Designing a minibinder against a DUF4242 domain-containing protein

A lone tyrosine stands out among the leucines and acidic side chains of the site considered here, on a DUF4242 domain-containing protein from Actinomycetota. The binder was a helical protein of 77 residues.

Target sequence: MPIFMVEREFADELDLDNETVRLIEEYNLEREIKWLTSFLSADKKKTYCLYEADNVEVLRRHAADLGLPADTIIQVDEFVR

Starting binder sequence: DSELFRKFRRVSRQAPGNSSLKIKHFLLARKVDRRYEKMPLRKARELERLVDEFRAAVQKGDKKGMKRTLRKILRLL

This is the structural model for those sequences.
Amino acid sequence: MPIFMVEREFADELDLDNETVRLIEEYNLEREIKWLTSFLSADKKKTYCLYEADNVEVLRRHAADLGLPADTIIQVDEFVR
Amino acid sequence: DSELFRKFRRVSRQAPGNSSLKIKHFLLARKVDRRYEKMPLRKARELERLVDEFRAAVQKGDKKGMKRTLRKILRLL
């Protein structure tokens, strides 16, 4: 299954509590999106999230459904390590 | 989309909050939409009551009441 990197920019610093993370996990599983990992920028306003999904349209619909930005979506693959 | 989802989403947009809280509210509204029509009637009526309680807290600016009510909703879902 292809891997995608999704870049999201937010208006303010992002700080997700445990309840929110669990809600994200539940939603992703129901949509057949495998959440691999997420990185937060040093200023906490930008996320770089890695997913396995069937195609980019799945991820665009996911972002729209949740009201999340999806500024950039790039197909990627494991390179080293 | 259910009428309860639309009500919850409308109320959530009026609530004060940052990006993190907006994400939480949106995810919770989506879970309400998924679960409301499938839950037993007793639970569905309780969920309706809790959404009204949340609206009342938002209208009063009662931040502690908002937080408490959201946790009750989450436990019910």

All structures and outcomes here are computed predictions, with no measured affinities behind them.

The starting binder faced the target mainly with helix 2. Its L27 lay against that tyrosine, target Y27, and against target L23, I24 and L66, while its I23 met target F10 and L68. Binder S19 and S20 hydrogen-bonded to a target loop, and binder K24, K31 and R34 paired with acidic residues. Each variant was compared with the template, meaning the best design so far.

S19H/F26Y came out behind the starting template in the prediction. Binder S19 had touched target F10 and hydrogen-bonded to D12, whereas histidine bonded to the backbone of target G67. Tyrosine at binder position 26 kept the contact with target L66 but lost D65, and binder I23 left target L68.

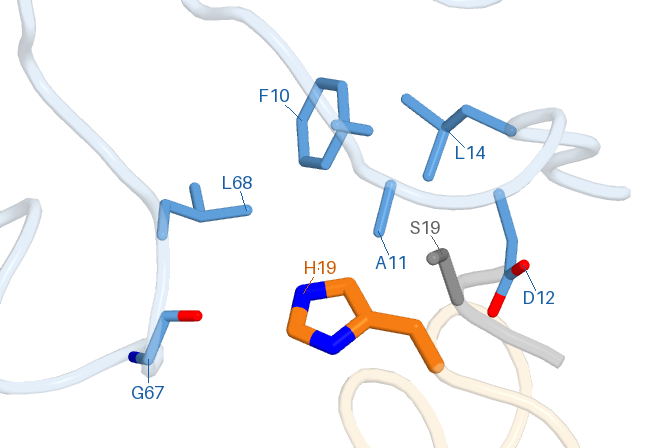
S19H near target F10, D12 and G67, with the old side chain gray, the new one orange and target residues blue. Dashes in these pictures mark polar contacts in a single prediction; the text counts only contacts that most of the models share.

S19N/S20K/L27G was far less likely to bind, by the model. No reliable placement emerged, so new contacts could not be read. Glycine removed the side chain that had spanned target L23, I24, Y27 and L66, a plausible cost, although both loop-binding serines were replaced too.

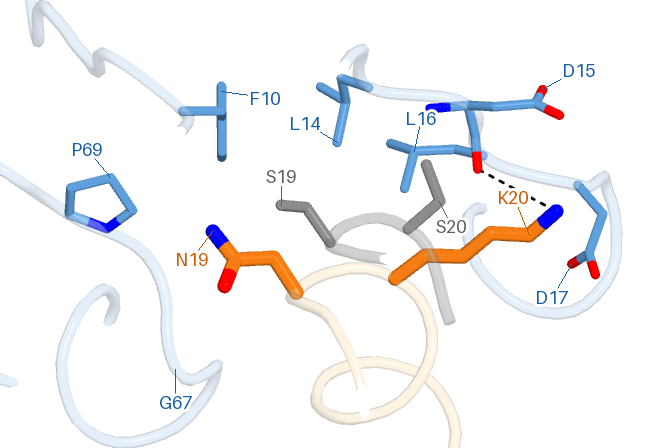
S19N and S20K beside target F10, L14 and D15.

With S19R/F26L/L74R, the design fell far behind in the prediction. Binder R19 kept target F10 but traded the D12 hydrogen bonds for one to the G67 backbone, and binder L26 reached only target L66. On helix 4, R74 formed a salt bridge with target E19, but gave up target L23 and brought a positive charge close to target R22.

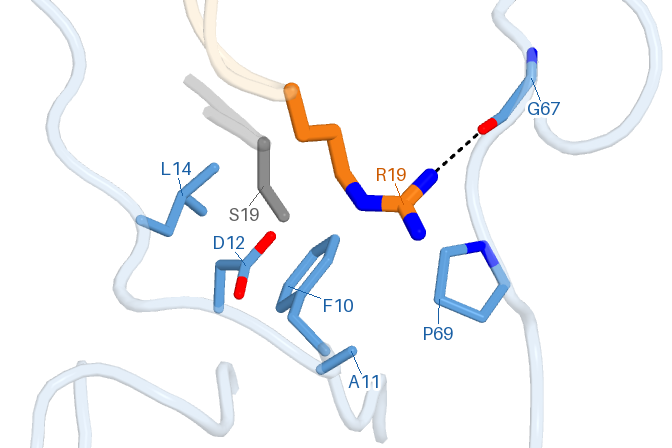
S19R with target F10, D12 and G67.

K22R/F26T came out ahead in the prediction and became the template. Neither lysine nor arginine at binder position 22 made a lasting target contact. Threonine kept the contact with target L66 and dropped the one with D65, while binder R35 gained a salt bridge to target E26. Some packing on target E19 and L23 was lost. A smaller side chain may fit better beside target D65, but the contacts did not clearly explain the gain, and neither substitution was tested alone.

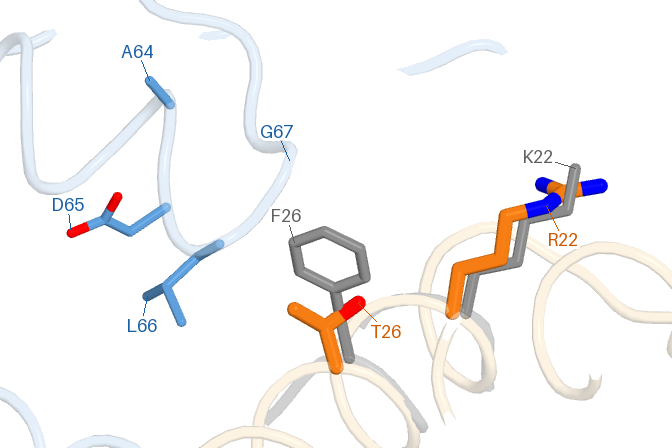
F26T and K22R, shown with target D65, L66 and G67.

The model rated S20Y/K24H/R34D much less likely to bind than this template and found no dependable arrangement for the complex. Binder S20 had bonded to the backbone of target D15, binder K24 had paired with target D17 and E19, and binder R34 with target E26 and E30. Exchanging those positive charges for a mostly neutral histidine and a negative aspartate probably suited the acidic surface poorly.

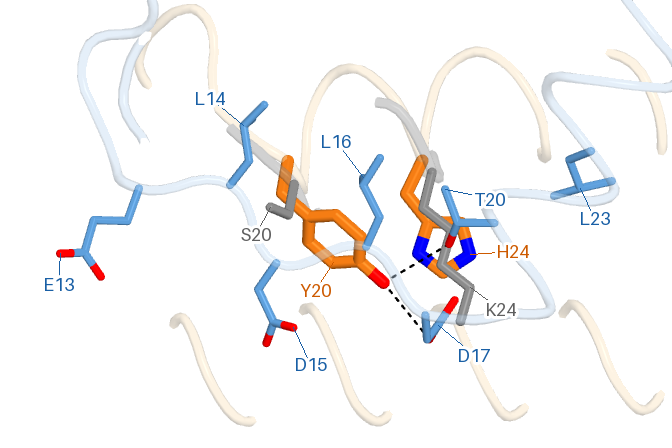
S20Y and K24H near target D15, D17 and T20.

S19E/I23V/R34A landed far behind in the prediction. Glutamate still touched target F10 but lost the hydrogen bonds to D12. Valine met target T20 and I24 instead of F10 and L68, and alanine lost the salt bridges to target E26 and E30. Binder T26 and R30 also lost contacts, which suggested that the helix had shifted.

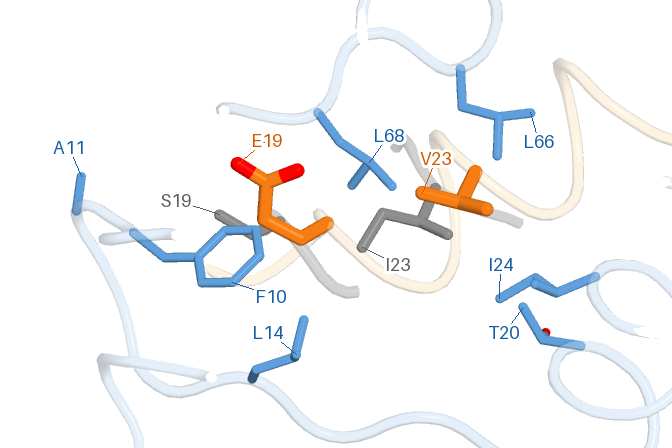
I23V and S19E among target F10, T20, I24 and L68.

For T26F/R30K/L74E, predicted binding became far less likely, and the binder had no well-defined position. Binder R30 had lain against target Y27 and held D65 through both a salt bridge and a hydrogen bond to its backbone, an arrangement lysine may not reproduce. Glutamate at binder position 74 also put a negative charge where leucine had touched target E19, possibly causing repulsion.

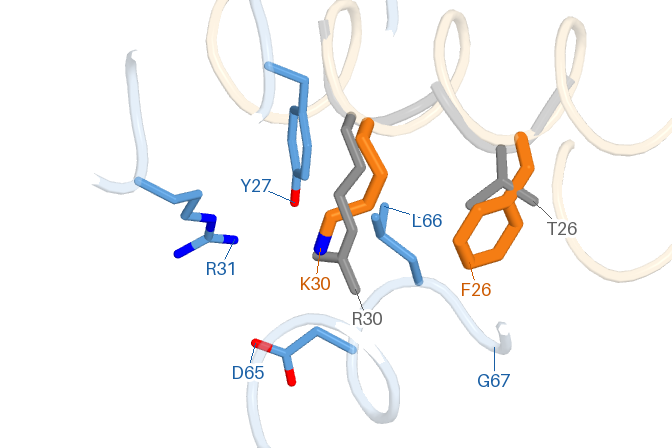
R30K and T26F with target Y27, D65 and L66.

S20F/R71V also came out far behind in the prediction. Phenylalanine exchanged serine's hydrogen bond to the target D15 backbone for packing against target L14 and L16. Meanwhile binder S19 and I23 both lost target F10, and binder L28 lost target L23. Binder position 71 only grazed target E19 before and after. The bulky ring may have made its contacts at its neighbors' expense.

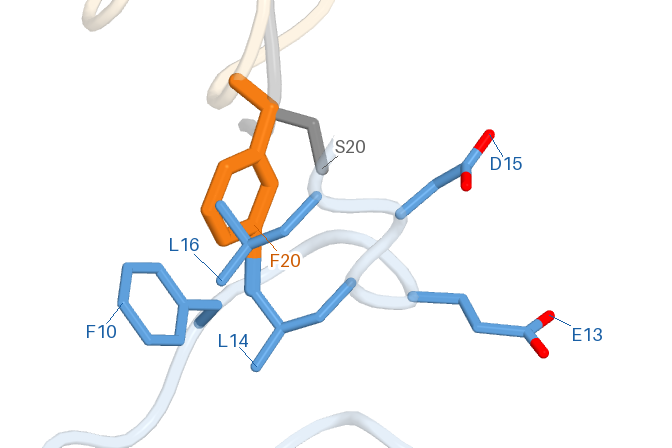
S20F beside target L14, D15 and L16.

S19E/L21E/R30H finished about level in the prediction, so the template stayed. Binder E19 touched target F10 and A11 and bonded to the backbone of A11 and D12, though close to the negative charge of D12. Binder position 21 stayed out of contact. Histidine kept target Y27 and the bond to the D65 backbone without arginine's salt bridge, and binder I23 lost target F10. Gains and losses may have cancelled.

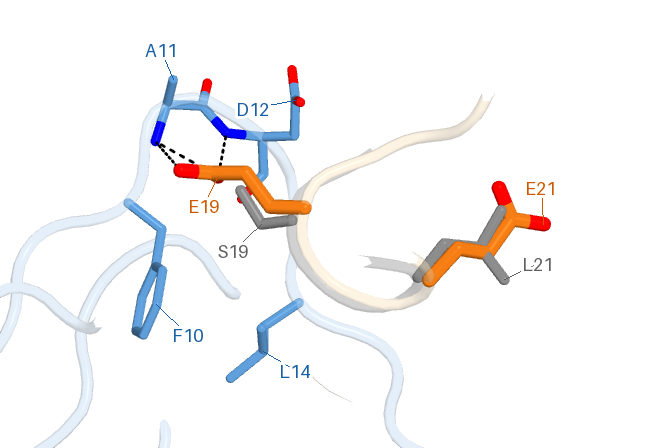
S19E and L21E, shown with target F10, A11 and D12.

By the model, I23F/K31R was less likely to bind. Phenylalanine kept target L68 and reached L16, I24 and L66, but left F10. Binder R31 preserved the salt bridge to target E26 and added contact with target L23, while binder R34 lost its own bridge to that glutamate. Broader hydrophobic contact was therefore not enough to improve the prediction.

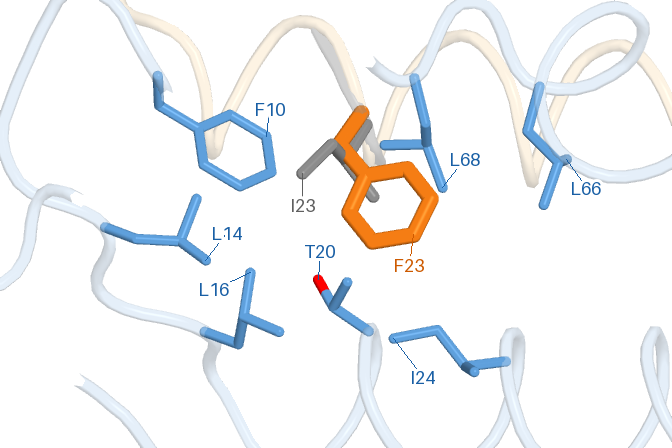
I23F among target F10, L16, I24, L66 and L68.

The prediction put T26F/K31R far behind. Phenylalanine regained contact with target D65, and arginine again touched target L23 while pairing with E26. However, binder R30 lost its packing and backbone hydrogen bond at target D65, and binder I23 lost target F10. The ring may have competed with binder R30 for room.

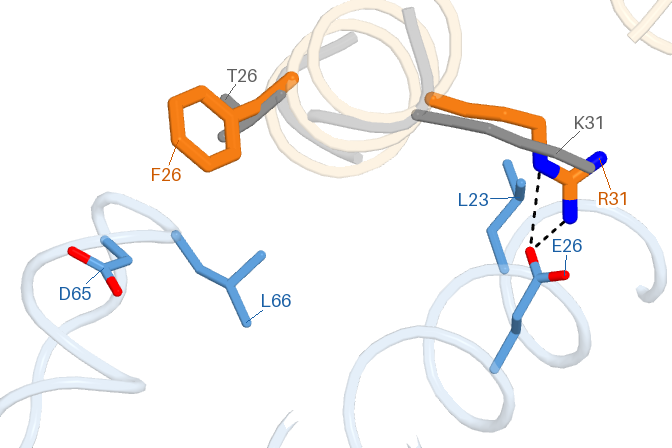
T26F and K31R with target L23, E26, D65 and L66.

K24R/R30L trailed the template in the prediction. Arginine kept the salt bridges to target D17 and E19 but not lysine's packing against T20. Leucine still touched target Y27, but lost every contact with D65, to which its side chain could offer neither charge nor a hydrogen bond. Binder L74 regained target L23, while binder I23 lost target F10 and binder R34 lost target E26.

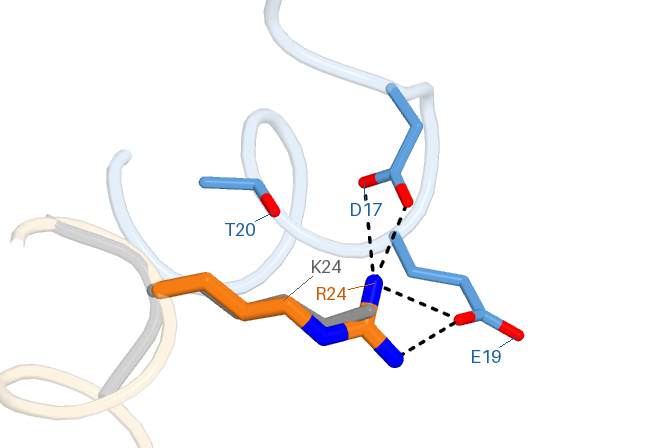
K24R beside target D17, E19 and T20.

R30H/L70A/L74F was more likely to bind, by the model, and was carried forward with K22R/F26T as the template. Histidine retained target Y27 and the hydrogen bond to the D65 backbone, and binder position 70 made no lasting target contact either way. Phenylalanine covered target E19 and L23, where leucine had reached only E19. Nearby, binder R71 gained a salt bridge to target E19 and binder K24 settled against target D17, although binder R34 lost target E26. The larger ring plausibly tightened this edge of the interface, but the credit belonged to the substitutions together.

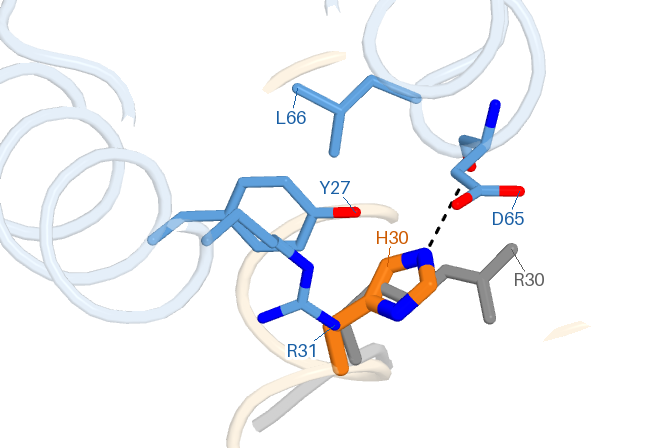
R30H near target Y27, R31 and D65.

L27A/H30I/F74N dropped far behind the new template in the prediction. Alanine touched target T20 and L23, losing leucine's reach to I24, Y27 and L66. Isoleucine kept target Y27 without the bond to the D65 backbone, and asparagine made no stable contact. Binder K24 also lost its salt bridge to target E19. Much of the hydrophobic interface had gone at once, which probably contributed.

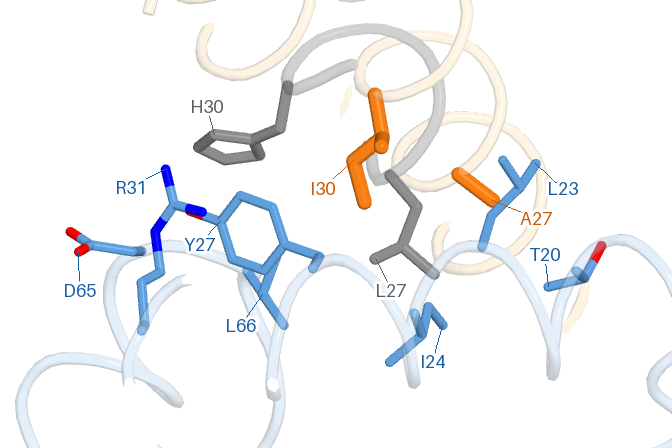
L27A and H30I with target L23, I24, Y27 and D65.

N18S/S19E/R55A left the prediction essentially unchanged and was not kept. Binder position 18 only brushed target D12 with either residue, and position 55, on helix 3, stayed out of contact. Glutamate lay against target F10, A11 and D12 and made backbone-mediated hydrogen bonds with the latter two. Both level variants containing S19E had preserved hydrogen bonds to this loop, which may matter more than serine itself.

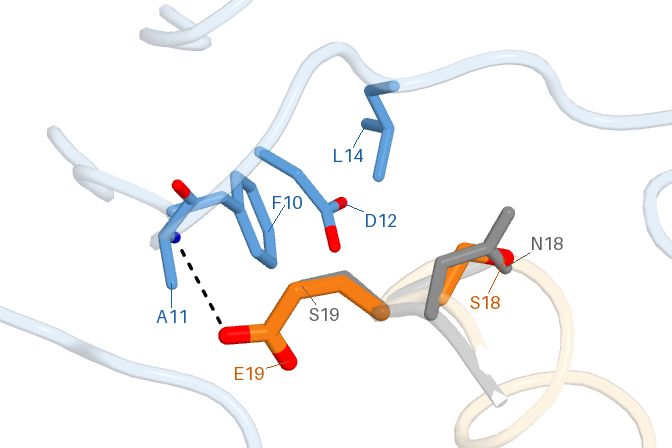
S19E and N18S beside target F10, A11 and D12.

T26F/H30R, which restored two starting residues, made binding less likely by the model. Phenylalanine again touched target D65 and L66, but arginine met only target Y27, without histidine's bond to the D65 backbone. Binder I23 moved from target F10 to I24. As with T26F/K31R, the ring appeared to hinder binder position 30 in reaching target D65.

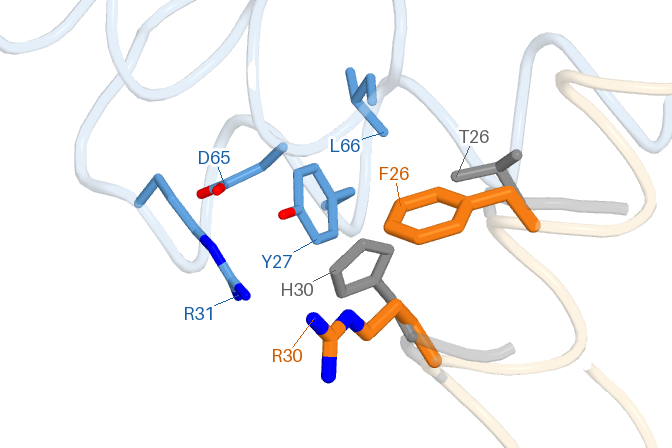
T26F and H30R near target Y27, D65 and L66.

L27I/F74L came out far behind in the prediction. Both new side chains touched the same target residues as the old ones, so their own contacts did not explain the drop. The losses lay nearby: binder K24 stopped packing against target D17, binder L28 left target L23, and binder R71 lost its salt bridge to target E19. Changes in branching and size may have altered how the helices were seated.

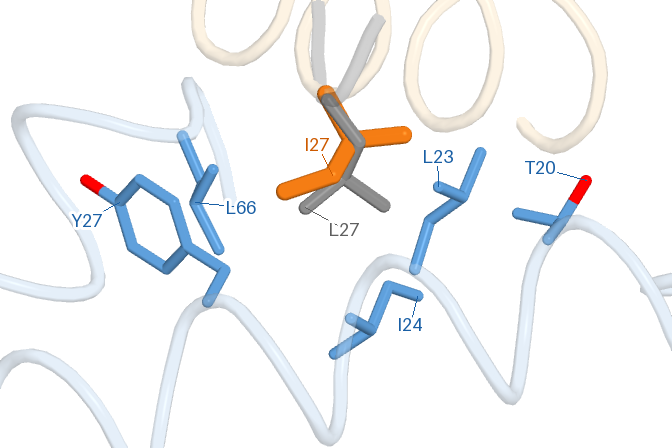
L27I among target L23, I24, Y27 and L66.

The best design overall carried K22R/F26T/R30H/L70A/L74F. It came out far ahead of the start in the prediction, with a confidently modelled interface.

Final binder sequence: DSELFRKFRRVSRQAPGNSSLRIKHTLLAHKVDRRYEKMPLRKARELERLVDEFRAAVQKGDKKGMKRTARKIFRLL

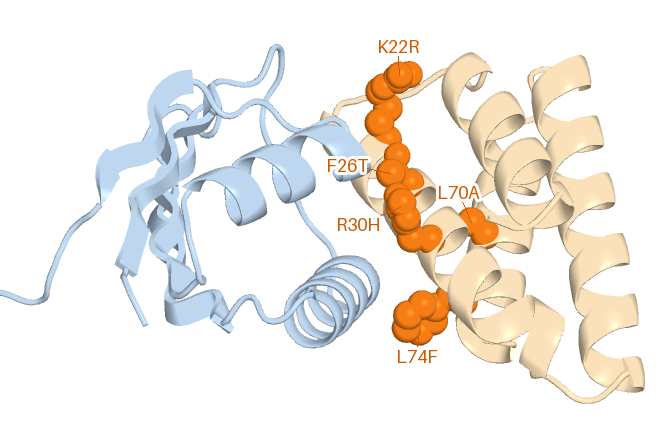
The whole final complex, with the target pale blue, the binder pale orange and side chains that differ from the start as orange spheres.

Because substitutions always came in groups, the preferences at single positions remained inferences. The predictions favored a hydrophobic center on binder helix 2, with L27 against target L23, I24, Y27 and L66, and binder I23 against target F10 and L68. On helix 4 they favored an aromatic F74 over target E19 and L23. Near target D65, they favored a small threonine at binder position 26 and a residue at 30, such as histidine, able both to lie against target Y27 and to hydrogen-bond to the D65 backbone.

Around that center, the predictions favored hydrogen bonds from binder positions 19 and 20 to the target loop at D12 and D15, with serine at both, though glutamate could be tolerated at 19. They also favored positive side chains at binder positions 24, 31, 34 and 71, facing target D17, E19, E26 and E30. The binder changes to avoid, by the model, were bulky residues at 20, aromatic rings at 26, charged or polar residues at 74, loss of the positive charges, and replacement of I23 or L27, even by a close chemical relative.